The surface this nanobody covers on its target, a DUF5640 domain-containing protein from Bacteroidales, consists of strands with exposed aromatic and aliphatic side chains, bordered by an acidic loop and the C-terminus. Every structure and binding change here comes from computational prediction, and none is measured.

Target: MKNILFTLFAILILTSCSKDEEDWTELNSNNIIGYWSTGIEGTHKLLSFDEDGTGSFGIYSNATPISFQMFDYKIEEGRIYIYDVYPDEKTPYYLDCKISGTTLKVETGSEAGTYKKQK

Starting binder: EVQLVESGGGLVQPGGSLTLSCAASGFTYLPNIDAWYRQAPGKKRELVAYILQNGKADYMDSVKGRFTISRDNAKNSVYLQMNSLRAEDTAVYYCAKQVLRPEDDYLYLVIYWGQGTLVTVSS

Computed backbone of the complex, before any changes:
């Protein structure tokens, strides 16, 4: 009798959580390439990753950059390792993120946000 | 067609100075970032200095206080004044202009590059 109620409750929990797991894929050196923005107007963040292992991060007001930095990167076990940041030097760090088609979600840090792939 | 032409490179002794110039033509949009990059033998191209549309400029740490980026919007030209040159400043220097424009529901970003000008710092 008690096992039936537990099973139904567990099934409901699993169905409510499974959608997010199925939409995300493993980040790799191919699917990250391009540039990504949290918007096209107003204040937004722009991340770029190039095939040569370089990238950039900027905060923009419309088309006007408010801040801009360059970095080198590589993919390590589904995480983005950021290093040689300039002009404002930073200790190397990881971006923890998830990717699904044209959506990139950066979980924490100053780069945090939900990005859409641009042209 | 967009063209960027760098000039002002050459051979100079340590402690010397050079002024690099970048003349631009054919732009239909104002650049949102003007920049100087350099590439030394065996190294990746690196950002040396940039200047934003609002006039704010910044530099890589190793050139701060020695290099100055400036822009003449009337001539659509950007300059790099390089003072107190060191052997490690030896590189091909490239000007770059970033244009960001909306296109439908997307942003379109393009970077235009010059062909580069060689700076050699040697005694």
């Amino acid at each position: 009798m008690k096992n039936i109620l537990f099973t139904l409750f567990a099934i409901l929990i699993l169905t409510s959580c499974s959608k997010d797991e199925e939409d995300w894929t493993e980040l790799n050196s191919n699917n990250i390439i391009g540039y990504w923005s949290t918007g096209i107007e107003g204040t937004h963040k722009l991340l770029s990753f190039d095939e040569d292992g370089t990238g950039s991060f900027g905060i923009y007001s419309n088309a006007t950059p408010i801040s801009f930095q360059m970095f080198d990167y590589k993919i390590e076990e589904g995480r983005i390792y950021i290093y040689d940041v300039y002009p404002d030097e930073k200790t190397p760090y990881y971006l923890d993120c998830k990717i699904s088609g044209t959506t990139l979600k950066v979980e924490t840090g100053s780069e945090a946000g939900t990005y859409k792939k641009q042209k | 067609e967009v063209q960027l032409v760098e000039s002002g490179g050459g051979l100079v002794q340590p402690g010397g100075s050079l002024t690099l110039s970048c003349a631009a033509s054919g732009f239909t949009y104002l650049p949102n970032i003007d920049a100087w990059y350099r590439q030394a033998p065996g190294k990746k191209r690196e950002l040396v200095a940039y200047i934003l549309q609002n006039g704010k400029a910044d530099y890589m740490d190793s050139v701060k206080g020695r290099f100055t980026i400036s822009r003449d919007n009337a001539k659509n030209s950007v300059y790099l004044q390089m003072n107190s040159l060191r052997a490690e400043d030896t590189a091909v220097y490239y000007c770059a202009k970033q244009v960001l424009r909306p296109e439908d529901d997307y942003l379109y970003l393009v970077i235009y590059w010059g062909q580069g000008t060689l700076v050699t710092v040697s005694s």

At the start, CDR1 and CDR2 gather around target Pro65 and Phe68, while CDR3 reaches target Tyr35, Ile40 and Gln118. Each mutant is built on the reference, the best design so far. Residues belong to the binder unless marked as the target's.

## Mutant 1

If p.Asp58Ser with p.Asp105Gly is tested, it should come out ahead of the starting design. In CDR2, Ser58 keeps the contact with target Pro87 and removes a negative charge beside target Asp88. CDR3 position 105 only grazes target Ile40 either way. Relief of repulsion is a likely explanation, though neither mutation is isolated. Both carry forward.

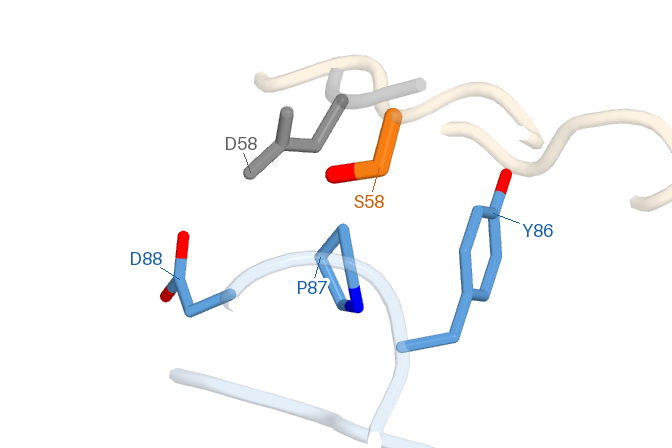
p.Asp58Ser beside target Tyr86, Pro87 and Asp88, with the old side chain gray, the new one orange and target residues blue. Dashes in these pictures mark polar contacts in a single prediction; the text follows the consensus of the predictions, so the two can differ.

## Mutant 2

Against the target, the p.Tyr106Ser, p.Leu107Ala, p.Tyr108Arg variant is predicted to perform worse than the reference. Both CDR3 tyrosines lose their contact with target Lys119. Ala107 keeps a backbone hydrogen bond to target Gln118 but loses one to target Tyr35, along with leucine's packing. The reference stays.

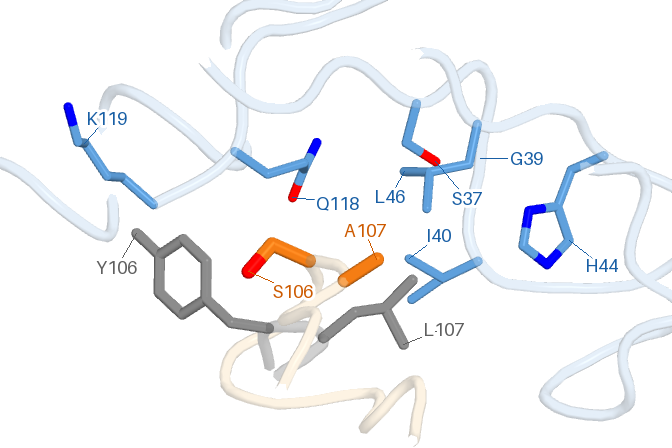
p.Leu107Ala and p.Tyr106Ser near target Ile40, Gln118 and Lys119.

## Mutant 3

Incorporating p.Pro102Ile, p.Tyr106Ser and p.Leu107Ala is expected to boost affinity. Ile102 covers target Ile40, which position 107 releases, and Ser106 hydrogen-bonds to the backbone of target Lys119. Tyr108 settles against target Tyr35. Two mutations are shared with mutant 2, so the reversal points to gaining Ile102, keeping Tyr108, or both. All three carry forward.

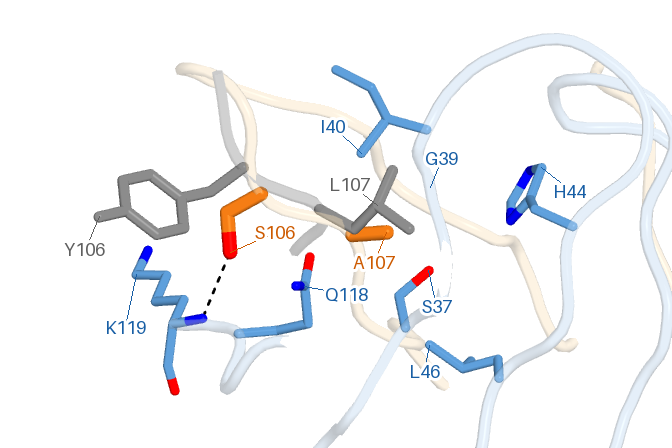
p.Leu107Ala and p.Tyr106Ser with target Ile40, Gln118 and Lys119.

## Mutant 4

Basically, p.Gly105Pro with p.Tyr108Leu pushes predicted binding sharply downward. Position 108 trades target Tyr35 and Lys119 for target Ile40 and Gln118, and Ala107 loses its backbone hydrogen bond. Proline's rigidity or the missing ring may rearrange CDR3. Neither is kept.

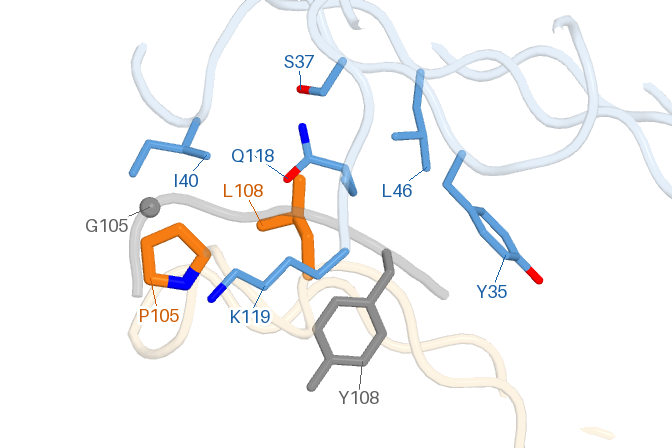
p.Tyr108Leu and p.Gly105Pro near target Tyr35, Ile40 and Gln118.

## Mutant 5

With p.Ala107Val and p.Tyr108Arg in place, the modelled binder plausibly binds worse. Val107 adds packing against target Ser37, Ile40 and Gln118, but Arg108 leaves target Tyr35. The lost aromatic contact may outweigh the gain, and the reference stands.

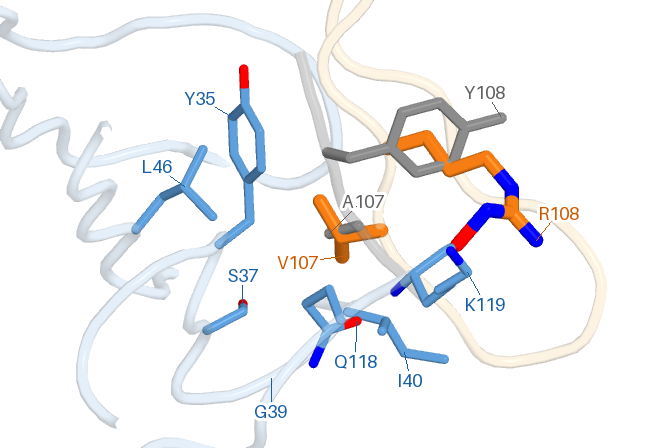
p.Ala107Val and p.Tyr108Arg among target Tyr35, Ser37, Ile40 and Gln118.

## Mutant 6

Carrying p.Asn54Leu and p.Gln98Ile, the predicted complex appears more stable than the reference. In CDR3, Ile98 rests on target Phe68, which glutamine only brushed, and a nonpolar side chain suits that ring. Leu54 makes no lasting contact, but its CDR2 neighbours gain packing along target Thr64 to Ile66, so either mutation may contribute. Both carry forward.

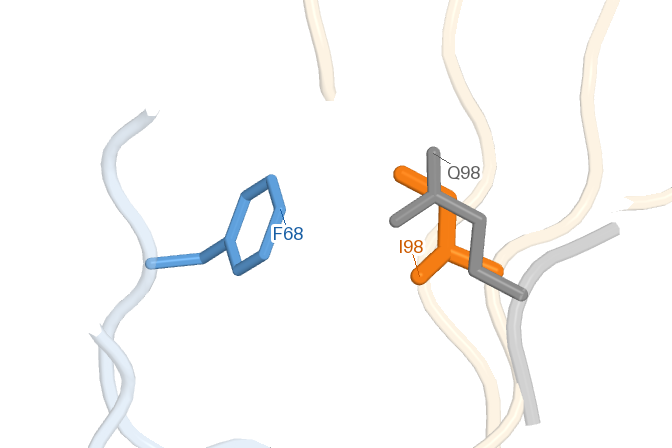
p.Gln98Ile beside target Phe68.

## Mutant 7

If p.Tyr50Val, p.Ser106Gly and p.Leu109Val are tested together, they should come out far behind the reference. In CDR2, Val50 loses both the packing and the hydrogen bond to target Phe68. Gly106 drops the bond to target Lys119, and Val109 gives up target Leu46 and the backbone bond to target Tyr35. These smaller residues probably remove several anchors at once. None is kept.

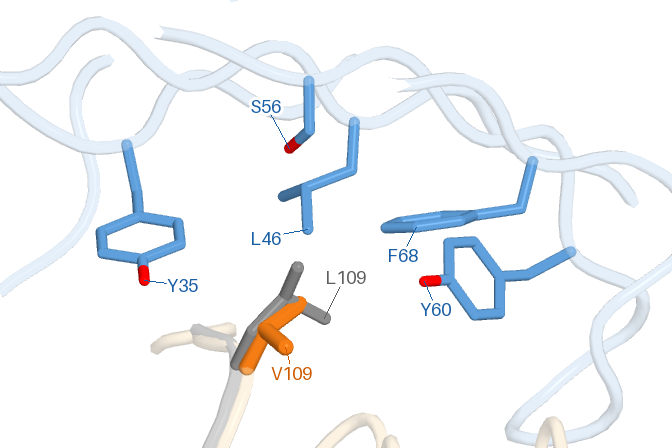
p.Leu109Val near target Tyr35, Leu46 and Phe68.

## Mutant 8

Against the target, the p.Ile98Phe, p.Ile102Trp variant is predicted to perform worse than the reference. Phe98 reaches target Met70 as well as Phe68, and Trp102 stays on target Ile40. The contacts do not explain the decline. Both isoleucines remain.

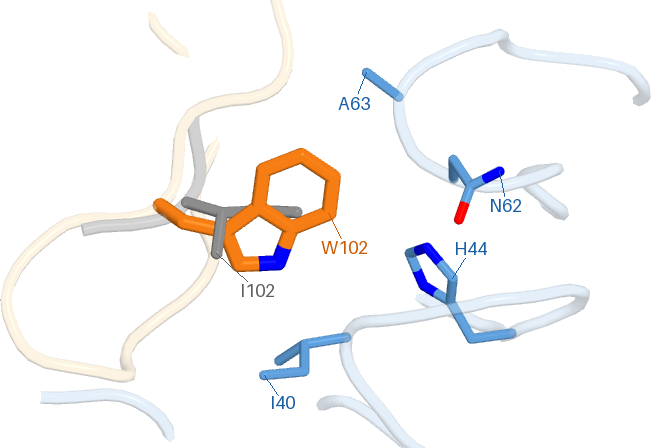
p.Ile102Trp near target Ile40, His44, Asn62 and Ala63.

## Mutant 9

Incorporating p.Tyr59Val and p.Leu100Trp is expected to reduce affinity greatly. In CDR3, Trp100 extends beyond target Tyr60 and Ala63 to target Ile40, His44, Leu46 and Asn62. In CDR2, Val59 loses a light touch on the acidic loop, and the salt bridge from Lys64 to target Asp88 disappears. Crowding or lost support near that loop could be responsible. Both are dropped.

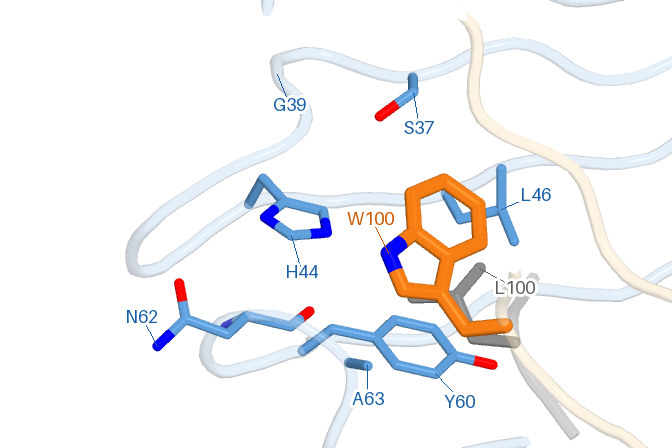
p.Leu100Trp among target His44, Leu46, Tyr60 and Ala63.

## Mutant 10

Basically, p.Asp34Thr with p.Ala57Thr pushes computed binding upward. Neither position, in CDR1 and CDR2 respectively, holds a contact before or after. Leu52 gains target Pro65 and Ser67, while Leu54 replaces Gln53 against target Thr64. Threonine favors extended backbones, so the effect may be indirect. Both carry forward.

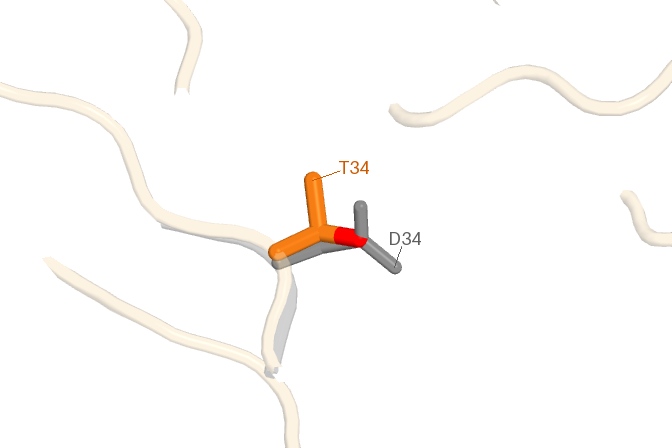
p.Asp34Thr, with no target residue close enough to draw.

## Mutant 11

With p.Leu52Tyr and p.Ser58Val in place, the modelled binder plausibly binds much worse. Tyr52 adds a hydrogen bond to the backbone of target Phe68, but Tyr50 stops packing against that residue. Val58 cannot make serine's hydrogen bond to target Asp88. Either loss could matter, and the reference stays.

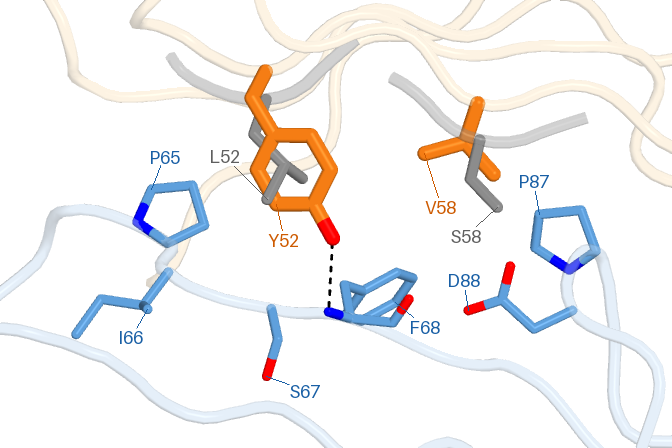
p.Leu52Tyr and p.Ser58Val beside target Pro65 to Phe68, Pro87 and Asp88.

## Mutant 12

Carrying p.Lys56Gly and p.Tyr108Arg, the predicted complex appears about as stable as the reference. Lys56 in CDR2 only skims target Ile66 and Ser67, and in the mutant both it and Leu52 lose touch with them. Arg108 holds on to target Tyr35, unlike in mutants 2 and 5, which may explain the tolerance. Neither is adopted.

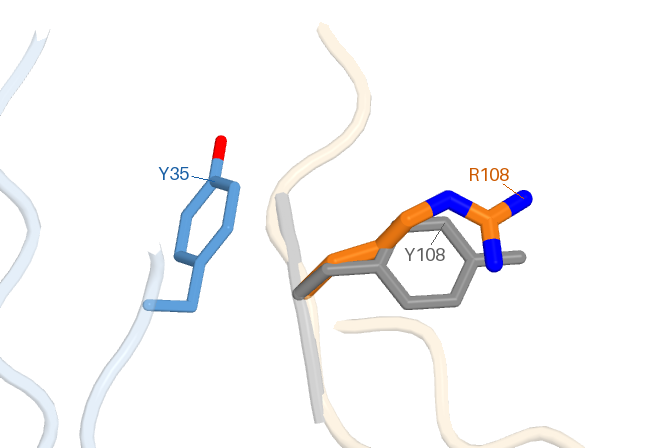
p.Tyr108Arg beside target Tyr35.

## Mutant 13

If p.Asn32Ser, p.Lys56Ser and p.Leu109Pro are tested together, they should come out behind the reference. Positions 32 and 56 have little contact to lose. Pro109 still lies against target Tyr35 and Leu46, but the backbone hydrogen bond to the former is gone, plausibly because proline lacks an amide hydrogen. The reference holds.

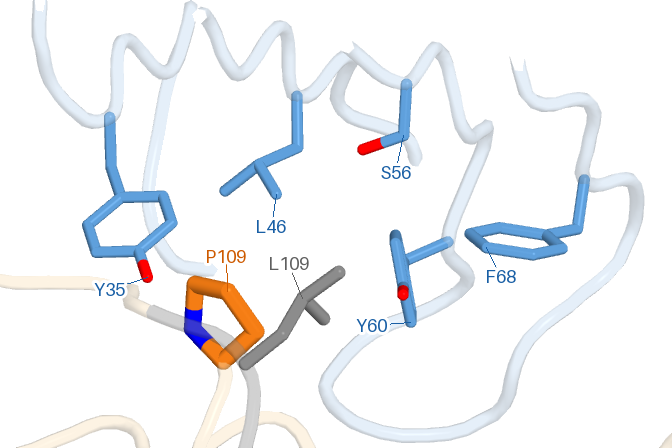
p.Leu109Pro near target Tyr35 and Leu46.

## Mutant 14

Against the target, the p.Asn32Arg, p.Ile33Phe, p.Tyr59Ile variant is predicted to perform far worse than the reference. It cannot be placed reliably on the target, so its contacts are unknown. Ile33 normally sits against target Pro65 and Phe68, where extra CDR1 bulk may not fit, but losing Tyr59 could also contribute. None is kept.

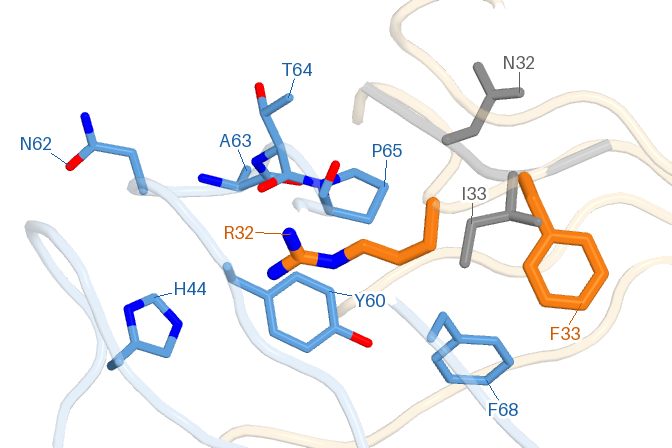
p.Asn32Arg and p.Ile33Phe with target Tyr60, Pro65 and Phe68.

## Mutant 15

Incorporating p.Leu100Trp and p.Tyr108Leu is expected to reduce affinity. Trp100 again spreads onto target Ile40, His44 and Asn62, and Leu108 retains target Tyr35, so the contacts offer no clear cause. The drop is milder than in mutant 9, hinting that Tyr59 matters there. Both are discarded.

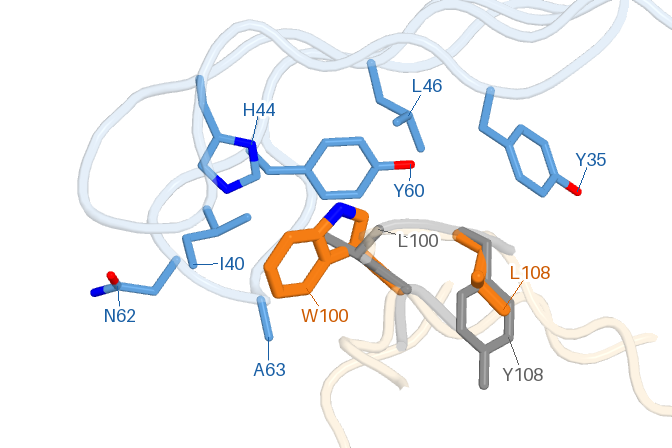
p.Leu100Trp and p.Tyr108Leu near target Tyr35, Ile40, His44 and Tyr60.

## Mutant 16

Basically, p.Leu100Ile with p.Gly105Ile pushes predicted binding downward. Ile100 adds target Leu46, and Ile105 leans on target Ile40. These gains leave the result unexplained, although β-branched residues might strain the loop. The reference is unchanged.

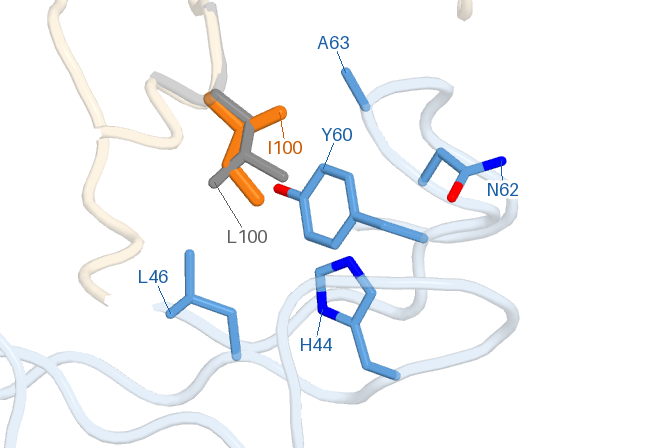
p.Leu100Ile beside target Leu46, Tyr60 and Ala63.

## Mutant 17

With p.Ile33Leu and p.Tyr59Ser in place, the modelled binder plausibly binds far worse. Leu33 keeps target Phe68 but swaps target Pro65 for Met70, and Ser59 leaves the acidic loop. The binder shifts, pulling Pro31 off target Ala63 and Thr64, and Tyr37 off target Met70. Either mutation could drive the movement, and neither is kept.

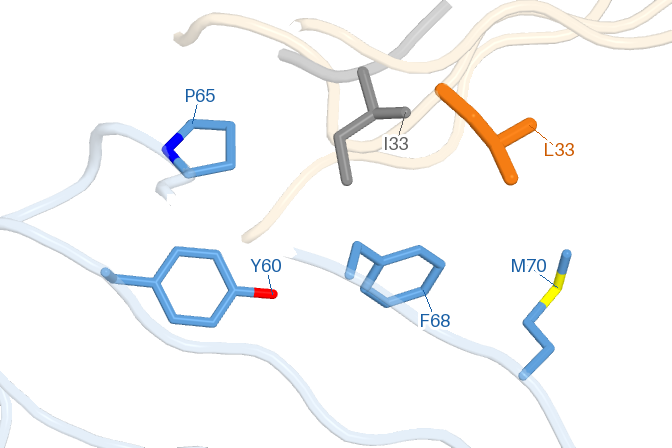
p.Ile33Leu among target Tyr60, Pro65, Phe68 and Met70.

## Final design

The best design is mutant 10, which also carries the mutations of mutants 1, 3 and 6. It is predicted to bind far better than the start, with a confidently modelled interface.

Final binder: EVQLVESGGGLVQPGGSLTLSCAASGFTYLPNITAWYRQAPGKKRELVAYILQLGKTSYMDSVKGRFTISRDNAKNSVYLQMNSLRAEDTAVYYCAKIVLRIEDGSAYLVIYWGQGTLVTVSS

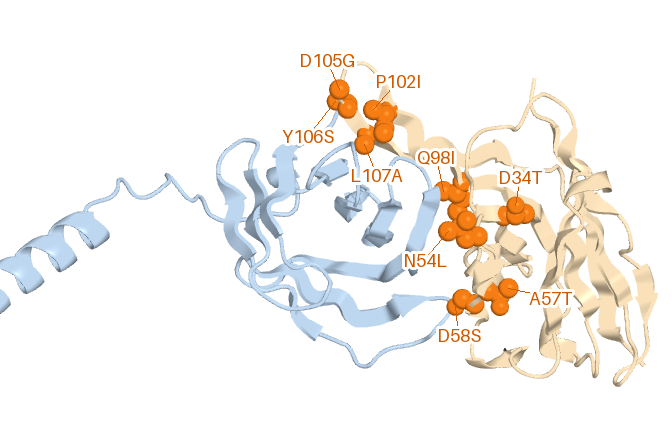
The final complex, with the target pale blue, the binder pale orange and side chains that differ from the start as orange spheres.

## What this target wants

The predictions favor medium-sized nonpolar side chains over the hydrophobic surface: Ile33 and Ile98 at target Phe68, Leu52 along target Pro65 to Ser67, Leu100 at target Tyr60, Ile102 at target Ile40 and Leu109 at target Leu46. Tyrosine suits position 50, against target Phe68, and position 108, against target Tyr35.

At the edges they favor polar contacts: Ser58 and Lys64 with target Asp88, Ser106 with target Lys119, and backbone hydrogen bonds from positions 107 and 109 to target Gln118 and Tyr35.

They disfavor an acid at 58, larger aromatics at 33, 52, 98, 100 or 102, and proline at 105 or 109. Every mutant replacing Tyr59 fares far worse, despite its light contact. Because mutations always come in groups, these preferences remain inferences, and added contact alone does not reliably improve predicted binding.